# Nanobody substitutions against a Brachyspira pulli glycosyltransferase

The target was a glycosyltransferase family 8 protein from Brachyspira pulli.

Target sequence: MIEMNICLACDNNYAKYMGTAIASILKNSLEDEKIIFHLIDGGITKENKEKILSLKSIKECEIKFYTPDIEMYNEWFEKATFKGYLSPAMYYRLSISTLIPNVDTILYLDSDIVVTGSLKELFLMDIENYYAIVVEHPKSLVGNIADKYFCSGFLLINNKLWKESNIEKQFNEYFNNNYKTIMGDQDILNGVLKDKVKFLDEKWSFFAEKSYHYEEPDLNNAIIIQYPGSEKPMGED

Starting nanobody, numbered sequentially rather than by an antibody scheme: QVQLQESGGGLVQPGGSLRLSCAASGTNIRYHLMGWYRQAPGKERELVASINSKGVTNYAESVEGRFTISRDNVKNTLYLQMNSLKPEDTAMYYCRDGRTGSWGQGTQVTVSS

Computed backbone of the complex, before any changes:
């Protein structure tokens, strides 16, 4: 049995997408995978939690809910110049080491993804010398390694190092120094984790949107498919 | 490779108007979160305006009501219409692709009598 700790986060508007993501993970899992979902709950209704819990019928798994500091991240959202179509829930992944302290390695995934294969290989990787394993954002590939920019929607986190380094304090400091500049959590993660990450092949976080590619995207080899950009009109408000 | 090229900066009197352009190549910006930033001498770079793929805009409080961000999907160009310009709007203005983290080289705006 390979223990696989997977974190997703959302408010109630995104609970439906989180359920779809969880279902796709379970349907593509193998019999030797022990999956534990750690769900950061930004105000998910009891009805939607019951729907999420019903997904255990697809495959035996554990599902745990965690309450973030909603008030603090609401204050961050109001203070930052960038608000856009996003919600304070975009920041919740920054609290993983505080909310989920007893897990040494955890995979964070955005709630609006689809999984098409087993994630087991990720949990067999050696993460010891990295704070996270990430995927480079498409079109940043022109730069060199020092200028790479990664997607915040896929983070294989060395939570042991995040805890030991008190990484959340560093995220807080970065926000306080840059709240007029940042475009959400992705800028914070790229700023704090610069030179501390390992980059993986895009199959682990493949952007379906045509604008991210020089040529027509080929989804046949992707294992995690990201649907980034503007959310559905009713999803983010 | 993604390239962002700003233009349209210059010297203008207080109360005047300028329209900045950011021509993009190597990507299609209609699907991206895009933004205009500015950096005045001796100050930190700050986000001035942003626009997402659905056309939802966001503005810094200091420019709201005076500046308008827009995008031309045919020309693959981002715009910033700046009206009622003030001396405190004097800065280097940068285009940014918020999805990829890419920056333009900047265009100078100087508001001076």
């Amino acid at each position: 049995m390979i223990e696989m700790n997977i974190c997703l986060a959302c408010d109630n508007n995104y609970a439906k997408y989180m359920g779809t993501a969880i279902a796709s993970i379970l349907k593509n899992s193998l019999e030797d995978e022990k999956i534990i979902f750690h769900l950061i709950d930004g105000g998910i209704t009891k009805e939607n939690k019951e729907k999420i819990l019903s997904l255990k019928s697809i495959k035996e798994c554990e599902i745990k809910f965690y309450t973030p500091d909603i008030e603090m991240y609401n204050e961050w959202f109001e203070k930052a110049t960038f608000k856009g179509y996003l919600s304070p829930a975009m920041y919740y992944r920054l609290s993983i080491s505080t909310l989920i302290p007893n897990v040494d390695t955890i995979l964070y995934l955005d709630s609006d993804i689809v999984v098409t294969g087993s994630l087991k290989e990720l949990f067999l990787m050696d993460i010891e010398n990295y704070y996270a394993i990430v995927v480079e954002h498409p079109k940043s590939l022109v730069g060199n390694i020092a200028d790479k920019y990664f997607c915040s929607g896929f983070l294989l986190i060395n939570n042991k190092l995040w805890k030991e380094s008190n990484i959340e304090k560093q995220f807080n400091e970065y926000f306080n120094n840059n709240y007029k500049t940042i475009m959400g959590d992705q800028d914070i993660l790229n700023g704090v984790l610069k030179d501390k990450v390992k980059f993986l092949d895009e199959k682990w976080s493949f952007f379906a949107e045509k604008s991210y590619h020089y040529e027509e995207p080929d989804l046949n080899n992707a294992i995690i498919i990201q649907y980034p950009g503007s959310e559905k009109p009713m999803g983010e408000d | 490779q993604v390239q962002l090229q700003e233009s349209g900066g210059g010297l203008v009197q207080p109360g005047g108007s300028l329209r900045l352009s950011c021509a993009a190549s190597g990507t299609n910006i209609r699907y991206h979160l895009m933004g205009w930033y500015r950096q005045a001498p001796g100050k930190e770079r700050e986000l001035v305006a942003s626009i997402n793929s659905k056309g939802v805009t966001n503005y810094a409080e200091s420019v709201e009501g005076r500046f308008t961000i827009s995008r031309d999907n045919v020309k693959n160009t981002l715009y910033l219409q700046m009206n009622s310009l003030k001396p405190e709007d004097t800065a280097m203005y940068y285009c940014r692709d918020g999805r990829t983290g890419s920056w333009g080289q900047g265009t100078q705006v100087t508001v001076s009598s």

Binding was never measured; all structures and outcomes described here were computational predictions.

## Trial 1: p.Tyr31Trp/p.Gly98Asn

When p.Tyr31Trp/p.Gly98Asn was introduced into the starting nanobody, the initial working design, predicted binding declined sharply. In CDR1, Tyr31 had rested against target Ser211, while Gly98 in CDR3 had grazed target Tyr149, Met183 and Gln186. The variant could not be placed reliably on the target. Both substitutions added bulk, but their effects could not be separated, and the pair was discarded.

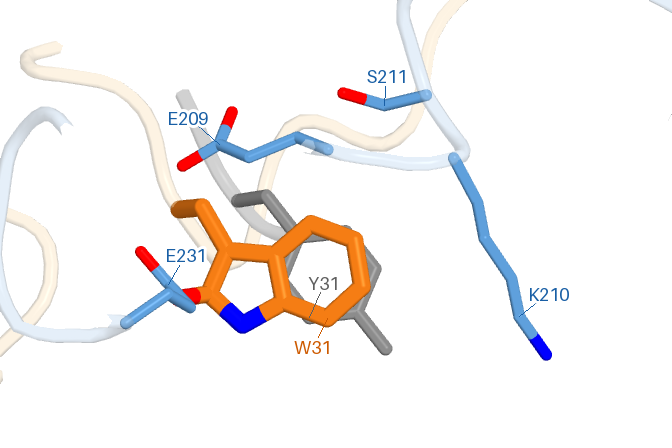
The p.Tyr31Trp substitution near target Glu209, Lys210, Ser211 and Glu231, with the old side chain gray, the new one orange and target residues blue. The close-ups each come from a single predicted structure, whose polar contacts are dashed; the text goes by what most predictions agree on, which may be fewer bonds.

## Trial 2: p.Arg96Ala/p.Arg99Tyr

Compared with the working design, the binder carrying p.Arg96Ala/p.Arg99Tyr showed a large loss of predicted affinity. In CDR3, Arg96 had formed a salt bridge with target Asp187. Arg99 had hydrogen-bonded to target Tyr212 and, through its backbone, to His137 and Gln186. No dependable complex emerged. Alanine cannot form a salt bridge, which offered one explanation, although either change could have been responsible. Neither was kept.

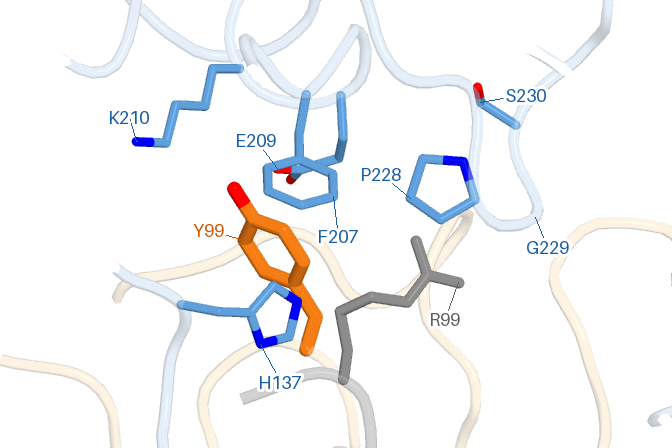
The p.Arg99Tyr substitution near target His137, Phe207, Glu209 and Pro228.

## Trial 3: p.Thr27Tyr

Modeled binding strength for the p.Thr27Tyr variant seemed higher than for the working design. Thr27 in CDR1 had hydrogen-bonded to the backbone of target Ser211, whereas tyrosine only brushed Ser211 and Tyr214. In CDR2, Val56 gained contact with target Tyr85, and Lys54 lost contact with target Ser230. These exchanges did not readily explain the gain, but the threonine hydrogen bond was evidently dispensable. The variant became the working design.

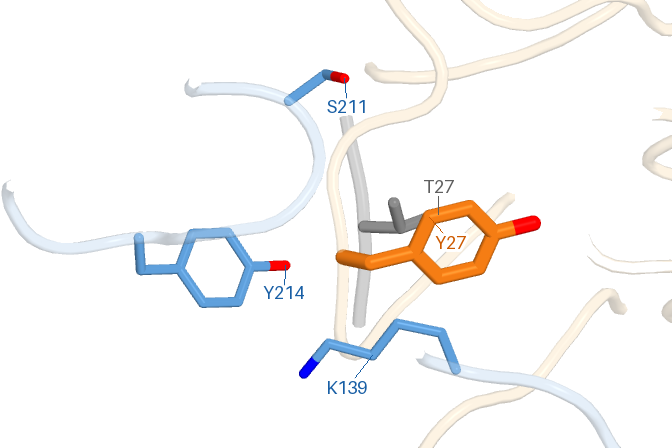
The p.Thr27Tyr substitution near target Lys139, Ser211 and Tyr214.

## Trial 4: p.Asn52Val/p.Thr100Pro

The next model contained p.Asn52Val/p.Thr100Pro, which appeared to impair predicted binding severely. Asn52 in CDR2 had lain against target Tyr85, and Thr100 in CDR3 had lightly touched target His137, Pro138, Ser140 and Tyr149. The variant had no reliable binding orientation. Proline restricts the backbone and might have distorted CDR3, but the loss of the polar asparagine could also have mattered. Both were rejected.

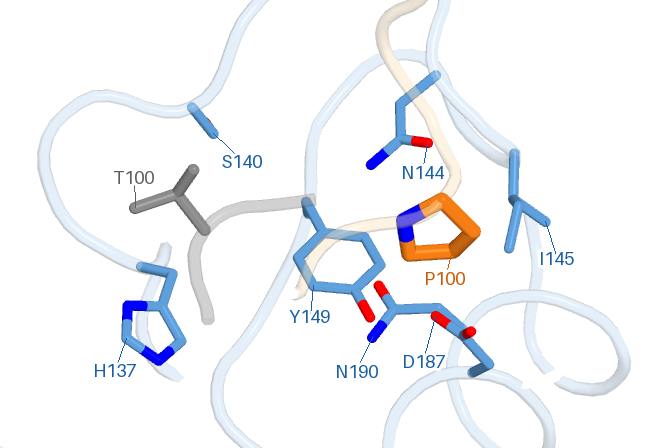
The p.Thr100Pro substitution, laid onto the earlier design's pose, near target His137, Ser140 and Tyr149.

## Trial 5: p.Leu33Ile

With p.Leu33Ile, the binder was expected to bind about as tightly as the working design. Leu33 in CDR1 had packed against target Phe82 and Met183; isoleucine retained only Phe82. Binder Val56 also lost its contact with target Tyr85. Hydrophobic contact with Phe82 therefore seemed sufficient at this position. The substitution was not adopted.

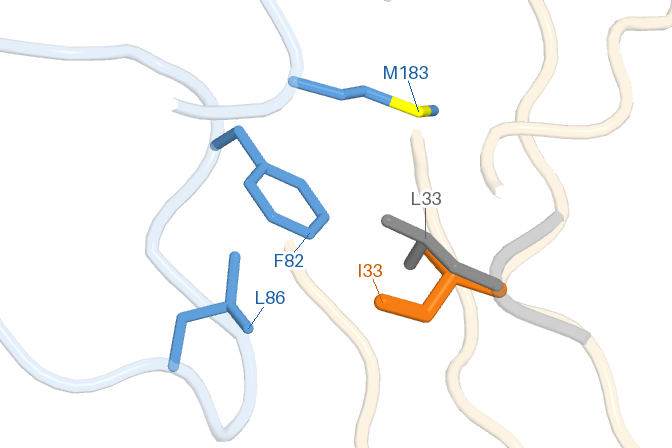
The p.Leu33Ile substitution near target Phe82, Leu86 and Met183.

## Trial 6: p.Asn28Asp/p.Gly101Lys

Introducing p.Asn28Asp/p.Gly101Lys caused predicted binding to fall steeply. Asn28 in CDR1 had nestled against target Ser211, with a hydrogen bond between their backbones, and Gly101 in CDR3 had just reached target Tyr149. The modeled complex became uncertain. Either new charge, or the bulk of lysine in place of glycine, might have been poorly accommodated. The working design was retained.

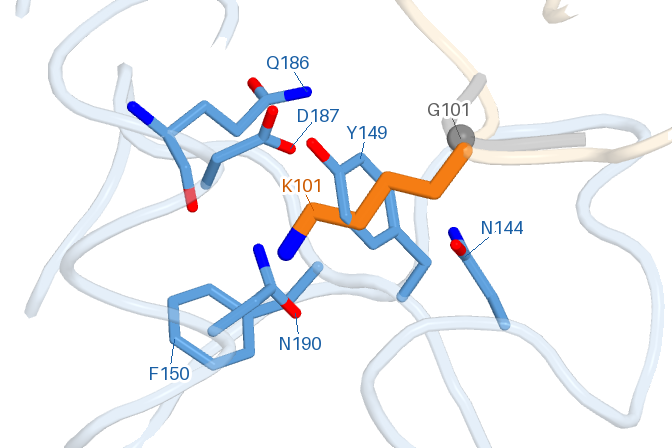
The p.Gly101Lys substitution, laid onto the earlier design's pose, near target Asn144, Tyr149 and Asp187.

## Trial 7: p.Met34Leu/p.Gly98Met

Relative to the working design, the p.Met34Leu/p.Gly98Met binder showed a large drop in computed affinity. Met34 in CDR1 and Gly98 in CDR3 had each made glancing contact with target Met183, and the variant found no convincing placement. As in trial 1, replacing Gly98 accompanied a heavy loss, suggesting a need for glycine's small size or flexibility, although neither trial isolated it. The pair was dropped.

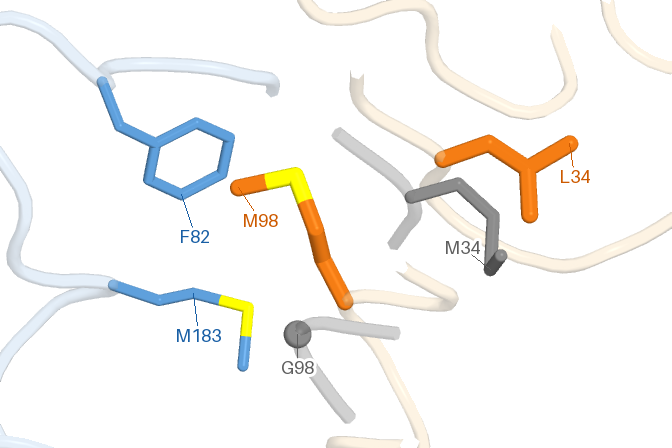
The p.Met34Leu/p.Gly98Met substitutions near target Phe82 and Met183.

## Trial 8: p.Asn28Val

Predicted binding strength for p.Asn28Val seemed level with the working design. The CDR1 residue gave up its packing and backbone hydrogen bond with target Ser211 and leaned instead on Tyr212, in the same helix. The new hydrophobic contact may have offset those losses. Asparagine was apparently not essential, but it stayed.

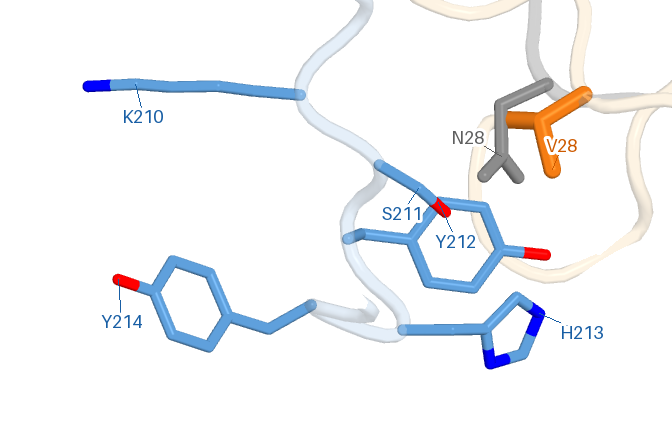
The p.Asn28Val substitution near target Ser211, Tyr212 and Tyr214.

## Trial 9: p.Gly26Ala/p.His32Tyr

Modeling p.Gly26Ala/p.His32Tyr indicated greatly impaired binding. In CDR1, the Gly26 backbone had hydrogen-bonded to target Tyr214, while His32 had hydrogen-bonded to target Ser211 and packed against Tyr212. No trustworthy arrangement was obtained. Tyrosine might have been too long for the histidine site, or alanine might have constrained the loop. Neither was carried forward.

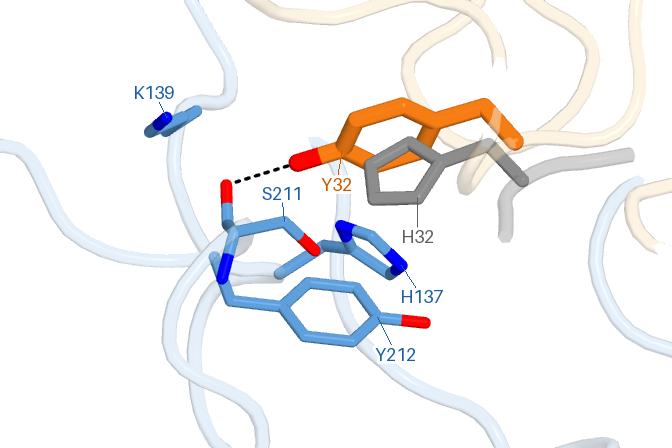
The p.His32Tyr substitution near target His137, Lys139, Ser211 and Tyr212.

## Trial 10: p.Arg96Met

With p.Arg96Met, the binder was expected to bind far less tightly. Methionine preserved much of the length of this CDR3 side chain but lacked the charge to pair with target Asp187, and the complex could no longer be modeled with confidence. This single substitution, consistent with trial 2, pointed to the salt bridge as an anchor. Arg96 was retained.

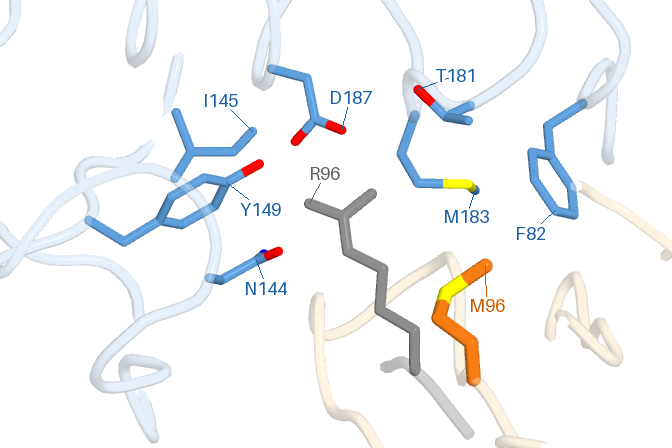
The p.Arg96Met substitution near target Tyr149, Met183 and Asp187.

## Trial 11: p.Leu33Tyr/p.Ser102Asn

When p.Leu33Tyr/p.Ser102Asn was introduced, predicted binding improved. In CDR1, Tyr33 kept leucine's contact with target Phe82 and exchanged Met183 for Tyr85, placing its ring against an aromatic loop. In CDR3, Asn102 kept serine's packing against target Leu141 and added hydrogen bonds to the Lys139 and Leu141 backbone, plausibly through the longer reach of its amide.

Elsewhere, binder Arg99 gained a salt bridge with target Glu209, and the binder's Thr100 backbone bonded to target Ser140, while binder Asn58 lost a hydrogen bond to the target's Lys83 backbone. Neither substitution could be credited alone, and both entered the working design.

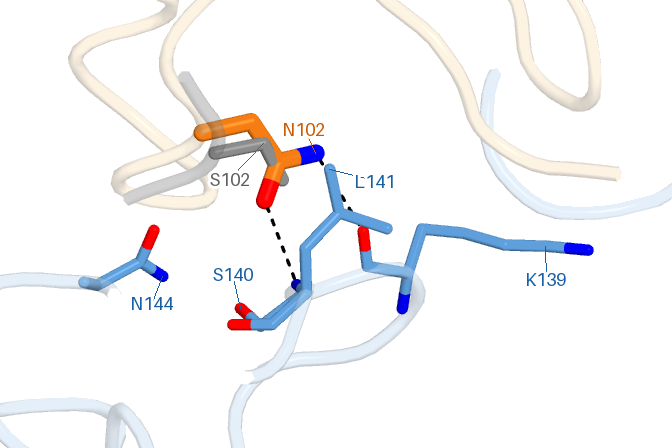
The p.Ser102Asn substitution near target Lys139, Ser140, Leu141 and Asn144.

## Trial 12: p.Ser53Gly

Compared with the working design, the p.Ser53Gly binder showed essentially no change in predicted affinity. Ser53 in CDR2 had only skimmed target Tyr85, and glycine made no persistent contact, although the binder's Tyr27 backbone gained a hydrogen bond to target Tyr214. The serine side chain probably contributed little, but it was left in place.

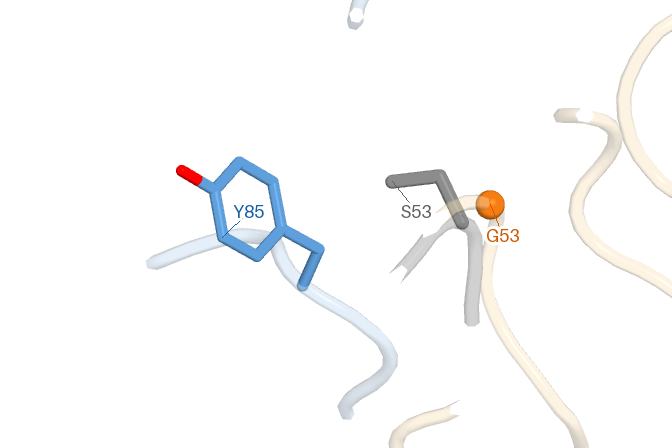
The p.Ser53Gly substitution beside target Tyr85.

## Trial 13: p.Tyr31Trp/p.Arg99Asn

Computed binding strength for p.Tyr31Trp/p.Arg99Asn seemed higher than for the working design. In CDR1, Tyr31 had by then made only faint contact with target Glu209 and Ser230; the larger tryptophan packed against both. In CDR3, Asn99 lost arginine's salt bridge to Glu209 and contact with target Pro228, but preserved the backbone hydrogen bonds to target His137 and Gln186.

Shortening residue 99 may have made room for tryptophan near Glu209, though the individual effects were unresolved. Tryptophan's acceptance here also strengthened the suspicion of p.Gly98Asn in trial 1, albeit in a changed background. Both substitutions were kept.

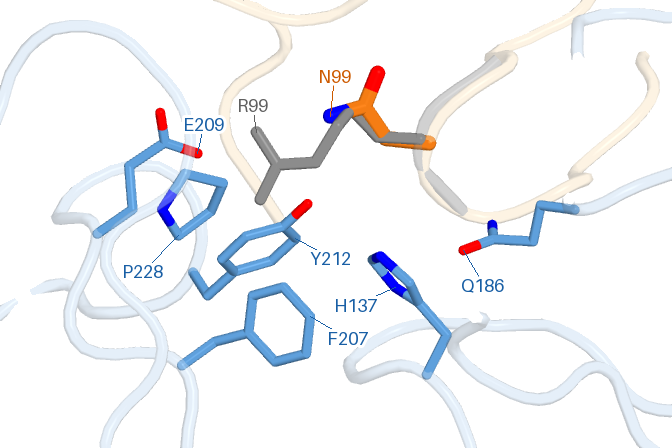
The p.Arg99Asn substitution near target His137, Gln186, Glu209 and Pro228.

## Trial 14: p.Ser50Trp

In the model, p.Ser50Trp appeared to impair binding. Ser50 in CDR2 had touched target Phe82. Tryptophan packed against target Thr81, Phe82 and Lys83 and hydrogen-bonded to the Thr81 backbone, but binder His32 lost its packing against target Ser211. The bulky ring may have shifted the nanobody, gaining local contacts at a cost elsewhere. Serine was retained.

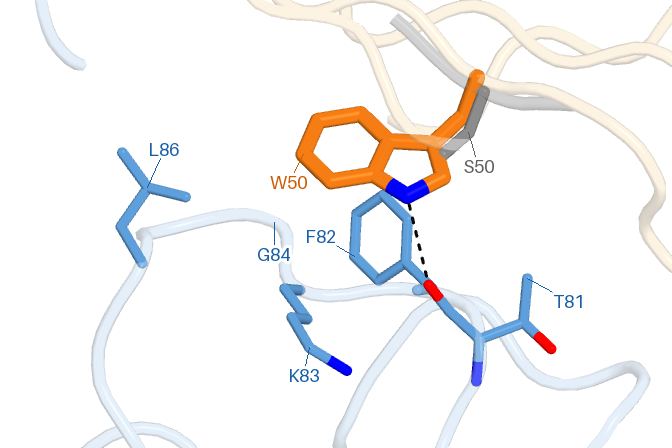
The p.Ser50Trp substitution near target Thr81, Phe82 and Lys83.

## The resulting design

The best design, from trial 13, carried p.Thr27Tyr/p.Tyr31Trp/p.Leu33Tyr/p.Arg99Asn/p.Ser102Asn. It had a confidently modeled interface and was predicted to bind far better than the starting nanobody.

Final sequence: QVQLQESGGGLVQPGGSLRLSCAASGYNIRWHYMGWYRQAPGKERELVASINSKGVTNYAESVEGRFTISRDNVKNTLYLQMNSLKPEDTAMYYCRDGNTGNWGQGTQVTVSS

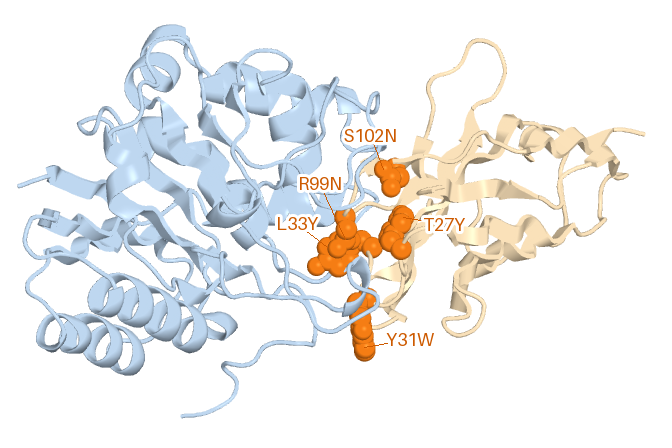
The whole final complex, with the target pale blue, the binder pale orange and side chains differing from the start as orange spheres.

## What the predictions favored

The clearest preference was for positively charged arginine at binder position 96, opposite target Asp187. The predictions also favored hydrophobic or aromatic packing from position 33 onto target Phe82, and tyrosine at 27, which ended against target Lys139. Tyr33 was favored together with Asn102, whose amide suited the backbone of the target's Lys139–Leu141 loop. Trp31, against target Glu209 and Ser230, was favored together with the shorter Asn99, whose backbone held target His137 and Gln186.

Binder His32 hydrogen-bonded to target Ser211 and Tyr212, while framework residues Tyr37, Arg45 and Leu47, never varied, engaged the target around Thr181 and Phe82. Positions 28 and 53 each tolerated a replacement.

The predictions argued against removing the charge at 96 or placing tryptophan at 50. Less certainly, because the evidence came from paired substitutions, they discouraged replacing His32 or glycines 26, 98 and 101, or introducing proline at 100.